# Design review: a minibinder against an archaeal PemK/MazF family toxin

Target, a toxin from a type II toxin-antitoxin system: MKQKNLILIEYPSTDFESVKIRPALIISNDKLNIMSEDCIMVPLTTIMKDLPYSIIIQPNDLESGKLIKTSRIRIDRITSIKKDLIIKKIGVLNNKQFFNVKKEIKNLF

Starting binder, 77 residues: QSEERRKLLDAAYAGQYYLEEAEDKKTFSRKELKELLDGVEDKYADKLFDHLVPPGSKKLDRKIAIKRAQKLPEKLQ

The predicted pose of the binder on its target:
Amino acid sequence: MKQKNLILIEYPSTDFESVKIRPALIISNDKLNIMSEDCIMVPLTTIMKDLPYSIIIQPNDLESGKLIKTSRIRIDRITSIKKDLIIKKIGVLNNKQFFNVKKEIKNLF
Amino acid sequence: QSEERRKLLDAAYAGQYYLEEAEDKKTFSRKELKELLDGVEDKYADKLFDHLVPPGSKKLDRKIAIKRAQKLPEKLQ
């Protein structure tokens, strides 16, 4: 697991009747990712209505991998996840957009 | 064996996600599915295609393939 990785995770729903496969961005640094059973991530959504504390990314904002739709990174939904729930890496966010992610995280304070 | 099953499961989960997101395309050839599943080894993309394609067809129907991919983890247990 590395910082800036876009991943697919198994996301249990609140009704626990269904499991959704959802994309997320790893924001925790590589030291934490090695030391812990968990990493820290922010989820992606394709909902495009005005959401505060989110970053819009385009498929071309990946330095590698594949994203089909323009997405929002939900900065206000920072979550710790067990690495075992990670299904696969789908890409890497470019440095320019990751700087915007870090900047927006600072705006939570 | 268990690694082979895990890799096919990972391909099925990736397939479910990417097919759901590709709303503007109704059918996929084997080549188009492999392109859609960027980073999945051809062996597992081919196996996934064979599980998702309707009998007698050379192309996936997107909506049917999503439903088949959702059921595949249960079938592989």
């Amino acid at each position: 697991m590395k910082q800036k990785n876009l991943i697919l995770i198994e996301y249990p729903s609140t009704d626990f009747e269904s499991v959704k496969i959802r994309p997320a961005l790893i924001i925790s640094n590589d030291k934490l990712n090695i030391m812990s059973e968990d990493c820290i991530m922010v989820p992606l959504t394709t909902i495009m209505k005005d959401l505060p504390y989110s970053i819009i990314i385009q498929p071309n904002d990946l330095e590698s991998g594949k994203l089909i739709k323009t997405s929002r990174i939900r900065i206000d939904r920072i979550t710790s996840i067990k690495k075992d729930l990670i299904i696969k890496k789908i890409g890497v966010l470019n440095n320019k957009q990751f700087f915007n992610v870090k900047k927006e995280i600072k705006n939570l304070f | 064996q268990s690694e082979e099953r895990r890799k096919l499961l990972d391909a099925a989960y990736a397939g479910q996600y990417y097919l759901e997101e590709a709303e503007d395309k109704k059918t996929f050839s084997r080549k188009e599915l492999k392109e859609l599943l960027d980073g999945v080894e051809d062996k597992y993309a081919d196996k996934l295609f064979d599980h998702l394609v309707p009998p007698g067809s050379k192309k996936l129907d997107r909506k049917i393939a999503i439903k088949r991919a959702q059921k595949l983890p249960e079938k592989l247990q």

The site combines hydrophobic strand residues with lysine-bearing loops. Binder helix 1 lies across the strands, placing D10, Y13, A14 and Y17 against a surface formed by target L8, I21, P23, I87 and K88. Binder Y18, E21, E23, E35 and D38 meet the target loop that runs from K66 to K69.

All structures and binding outcomes here are computed predictions, not measurements. Each replacement is made in the binder, on the best design so far, called the current lead.

## 1. Y13W

Binder Y13, in helix 1, rests against target I21 and I87. With Y13W, predicted binding comes out weaker than for the current lead, the starting design. The mutant cannot be placed reliably on the target, so a poor fit of the larger indole ring is only a possibility.

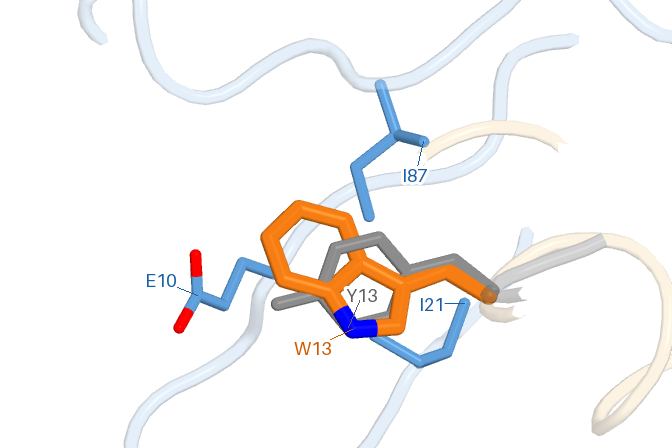
Y13W overlaid on the earlier pose near target E10, I21 and I87, with the old side chain gray, the new one orange and target residues blue. The close-ups each come from a single predicted structure, whose polar contacts are dashed; the discussion ignores those that don't recur across predictions.

## 2. D38S

Binder D38 sits in a loop and touches target K66. The D38S mutant's predicted affinity probably sinks below that of the current lead. No dependable pose emerges, but serine may give up a useful attraction between the carboxylate and the lysine.

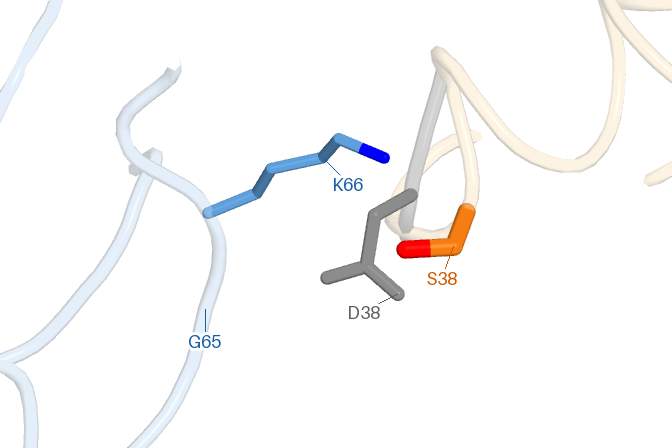
D38S overlaid on the earlier pose, beside target G65 and K66.

## 3. A14E

Binder A14, in helix 1, lies against target K88. If we introduce A14E, we can expect looser binding. The mutant's placement is uncertain. Although glutamate could in principle pair with the lysine, there may be too little room for it here.

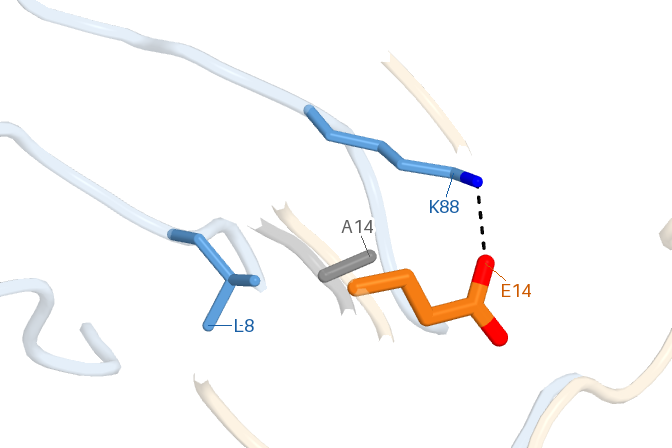
A14E with target L8 and K88.

## 4. E74K

Binder E74, in helix 4, has no consistent contact with the target. For the E74K mutant, modelled binding probably improves, and it becomes the current lead.

K74 lies against target E17 and V19. In helix 1, binder Q16 now touches target I21 and hydrogen-bonds to the backbone of target V19 and I21. Reversing the charge plausibly removes repulsion from target E17 and lets this side of the interface close.

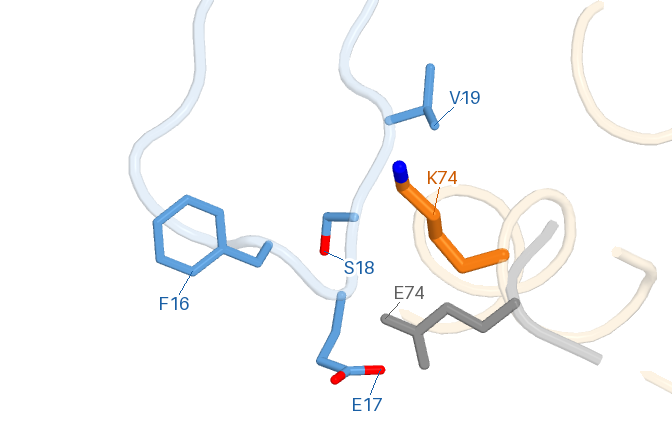
E74K with target F16, E17, S18 and V19.

## 5. Y17V

In the current lead, binder Y17 of helix 1 covers target L8, P23 and I90. With Y17V, computed binding comes out about equal, and the replacement is not kept.

The pose shifts, and V17 meets target I21 and P23. Binder Y13 and Q16 gain contact with target L8 and K20, respectively. However, binder Y18 lets go of target K66, binder E23 loses its salt bridge to target K69, and binder R6 approaches the like-charged target K88. These gains and losses may cancel.

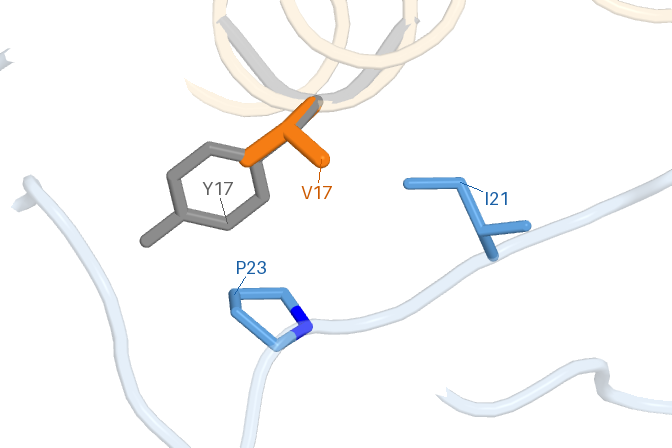
Y17V with target I21 and P23, the old binder overlaid on the new pose.

## 6. Y13W

This replacement returns with K74 in place, where binder Y13 still touches target I21 and I87. The mutant's predicted affinity probably falls below that of the current lead. W13 keeps those partners and also reaches target V19, so the contacts do not explain the loss. Tyrosine seems the better fit in both backgrounds.

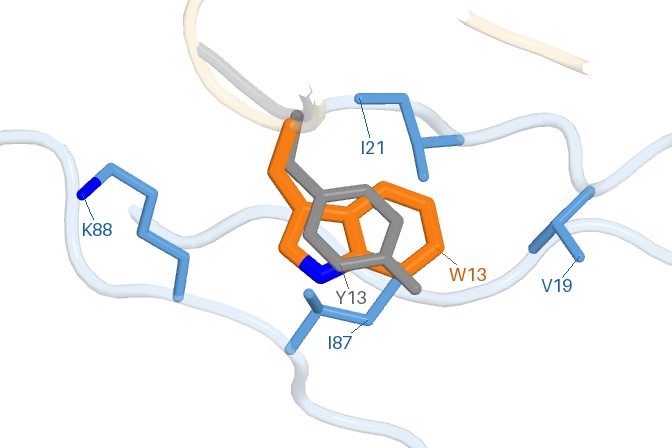
Y13W with target V19, I21, I87 and K88.

## 7. K71S

Binder K71, in helix 4, only grazes target D15, E17 and S18. If we introduce K71S, the prediction is looser binding.

S71 makes no lasting contact. Binder A14 gains contact with target K88, but binder Q16 loses its hold on target V19 and I21. The lysine's charge may help keep this side of the binder near the acidic target loop, even without close packing.

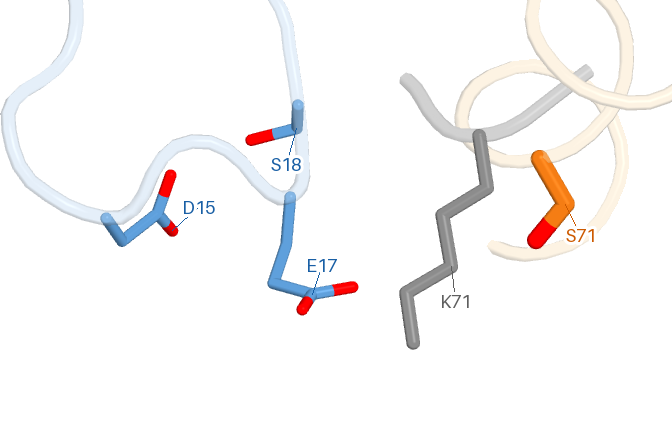
K71S with target D15, E17 and S18.

## 8. Y17F

Binder Y17 sits on target L8, P23 and I90, and phenylalanine removes only its hydroxyl. For the Y17F mutant, predicted binding improves greatly, making Y17F+E74K the current lead.

F17 keeps those contacts and adds target L67, while binder E21 gains a hydrogen bond to the backbone of target I68. A hydroxyl is costly to bury without a partner, so removing it probably lets the ring settle into this hydrophobic patch. Valine also lacks the hydroxyl, but may be too small to benefit.

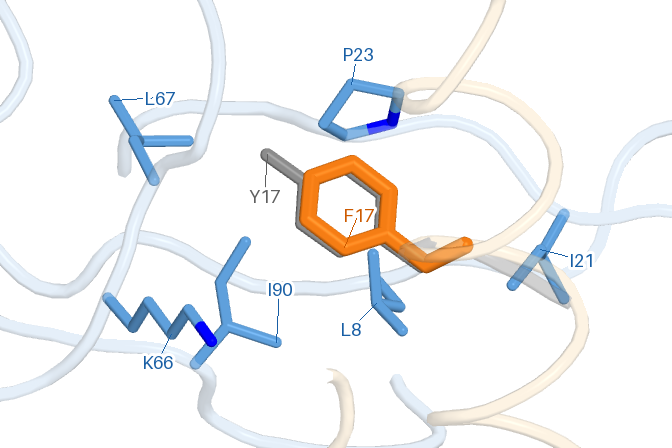
Y17F among target L8, I21, P23, K66, L67 and I90.

## 9. K59Y

Binder K59 lies in a loop away from the interface. With K59Y, computed binding comes out about level with the current lead, which stays unchanged. Y59 does not engage the target either, which probably accounts for the lack of effect.

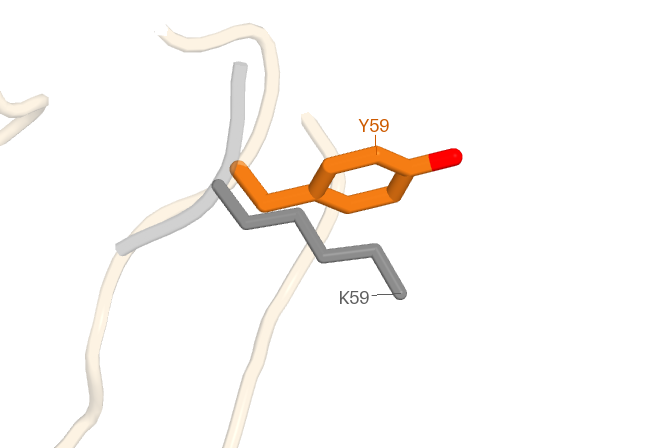
K59Y, with no target residue near enough to be drawn.

## 10. K71A

In the current lead, binder K71 forms a salt bridge with target E17. The K71A mutant's modelled affinity probably drops. A71 only brushes target E17 and S18 and cannot form an ion pair. Together with K71S, this suggests that a long, positive side chain matters here.

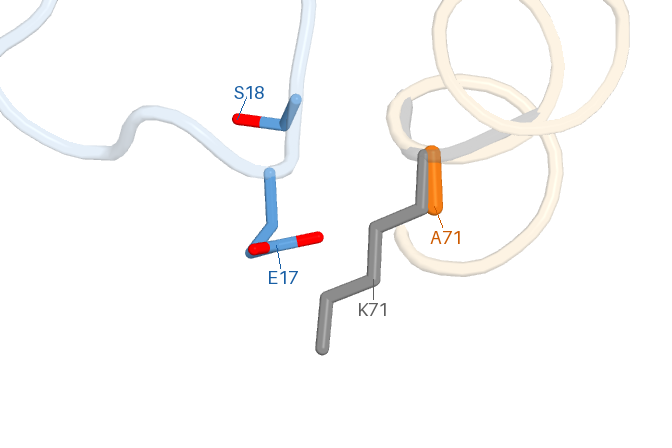
K71A with target E17 and S18.

## 11. F17G

Binder F17 nestles among target L8, P23, L67 and I90. If we introduce F17G, we can expect much looser binding. No reliable pose is found. Glycine presumably leaves the hydrophobic patch uncovered, and its flexibility may also destabilize helix 1.

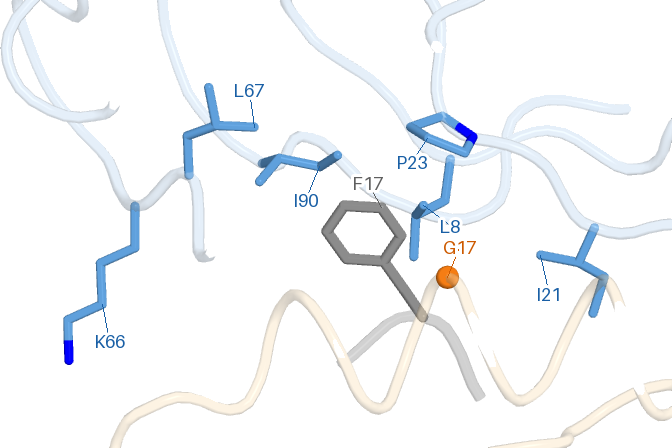
F17G among target L8, I21, P23, K66, L67 and I90.

## 12. Q16G

Binder Q16 leans on target I21 and hydrogen-bonds to the backbone of target V19 and I21. For the Q16G mutant, predicted binding deteriorates sharply. Its position on the target is unresolved. Losing the amide that pairs with the target backbone is a likely cause, though a weakened helix could contribute here too.

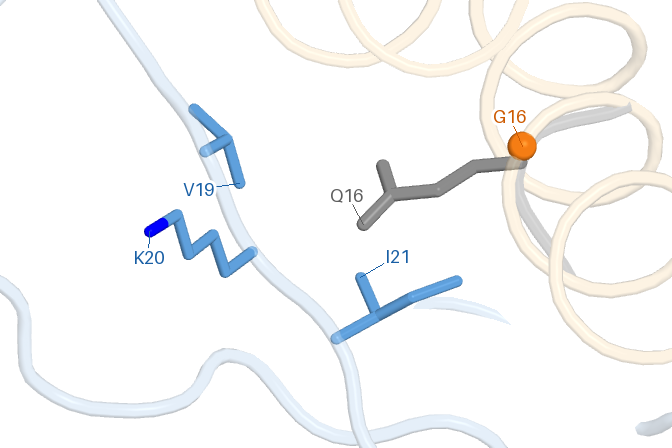
Q16G overlaid on the earlier pose, beside target V19, K20 and I21.

## 13. E21I

Binder E21, in helix 1, touches target I68 and K69 and hydrogen-bonds to the backbone of that isoleucine. With E21I, computed binding comes out far weaker than for the current lead.

The new isoleucine instead contacts target T46, bonding to it through the binder's backbone. Binder D10 parts from target K88, binder F17 from target L67, and binder E35 loses its backbone hydrogen bond to target K66. A branched, nonpolar side chain apparently cannot keep the target loop engaged.

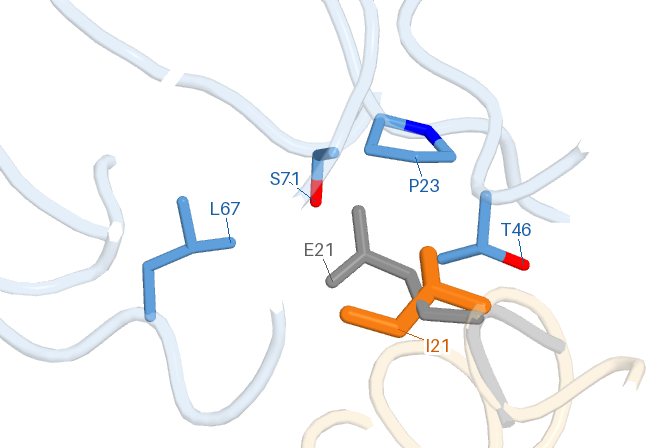
E21I with target P23, T46, L67 and S71, the old binder overlaid on the new pose.

## 14. E21Q

Binder E21, against target I68 and K69, now changes to an amide of similar size. The E21Q mutant's predicted affinity probably rises above that of the current lead, and Y17F+E21Q+E74K is carried forward.

Q21 keeps the same partners and the hydrogen bond to the target I68 backbone, so contacts alone do not explain the gain. A neutral amide may be cheaper to bury than a carboxylate, and it can donate hydrogen bonds as well as accept them.

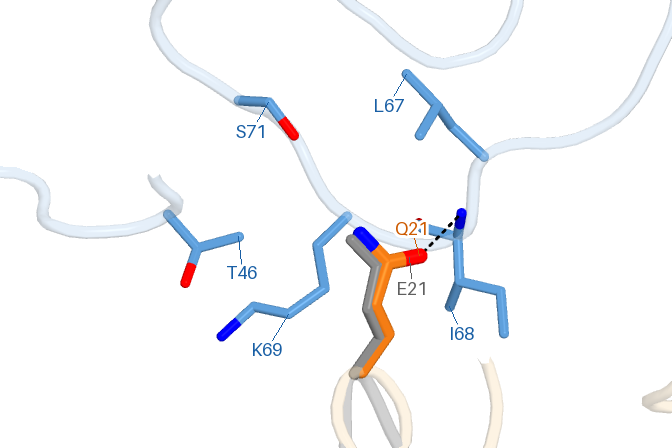
E21Q with target T46, L67, I68, K69 and S71.

## 15. Y18E

Binder Y18, in helix 1, lies along target K66 and I68 and hydrogen-bonds to the backbone of that lysine. If we introduce Y18E, the prediction is far looser binding.

E18 retains only target I68. Binder F17 loses target L67 and I90, while binder Q21 gives up its bond to the target I68 backbone and touches target T46. Tyrosine's reach and flat ring probably support these neighbouring contacts in a way that a negative charge cannot, despite the nearby lysines.

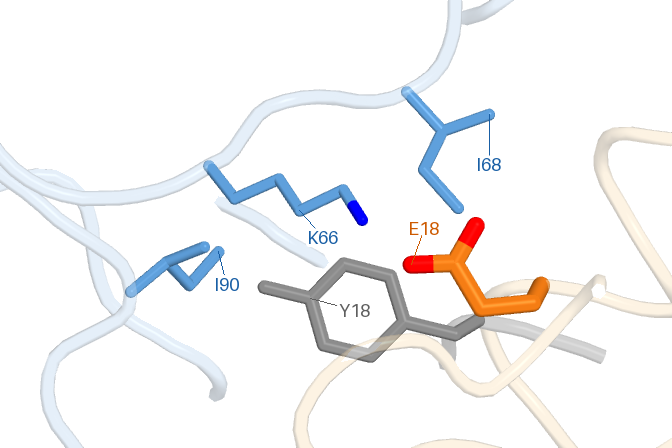
Y18E with target K66, I68 and I90.

## 16. F17W

Binder F17 contacts target L8, P23, L67 and I90. For the F17W mutant, modelled binding probably deteriorates. W17 keeps target L8, P23 and I90 but misses L67, and binder L36 separates from target I68. The indole may be too bulky to let the target loop sit close.

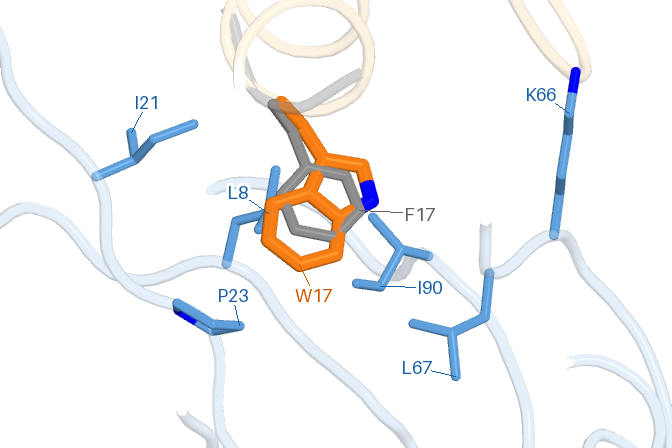
F17W among target L8, I21, P23, K66, L67 and I90.

## The final design

The best design overall is Y17F+E21Q+E74K. It is predicted to bind far better than the start, and its interface is modelled with confidence.

Final sequence: QSEERRKLLDAAYAGQFYLEQAEDKKTFSRKELKELLDGVEDKYADKLFDHLVPPGSKKLDRKIAIKRAQKLPKKLQ

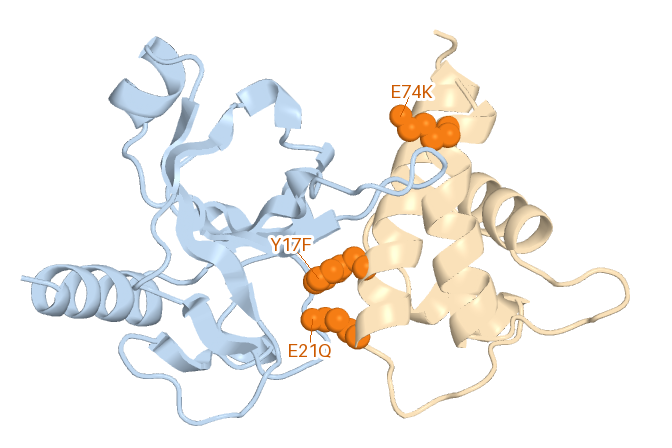
The whole final complex, with the target pale blue, the binder pale orange and the side chains changed by Y17F+E21Q+E74K as orange spheres.

## What this target wants from a binder

The predictions favor a helix with a hydrophobic centre, flanked by side chains that hydrogen-bond to the target backbone. At binder position 17, phenylalanine suits target L8, P23, L67 and I90 best of the residues tried. On one side, binder Q16 pairs with the backbone of target V19 and I21, and binder Y13 covers target I21 and I87. On the other, binder Y18 and Q21 bond to the backbone of target K66 and I68, respectively, with a neutral amide preferred over an acid at binder position 21.

Around the rim, the predictions favor complementary charge: lysines at binder positions 71 and 74 near target E17, and aspartate at binder position 38 near target K66. Binder D10 and E23 also form modelled salt bridges with target K88 and K69, respectively, though neither is tested by replacement.

The largest predicted penalties come from glycine at binder position 16 or 17, glutamate at 18 and isoleucine at 21. The predictions also argue against tryptophan at binder position 13 or 17, glutamate in place of the small A14, and short neutral side chains at 38 or 71.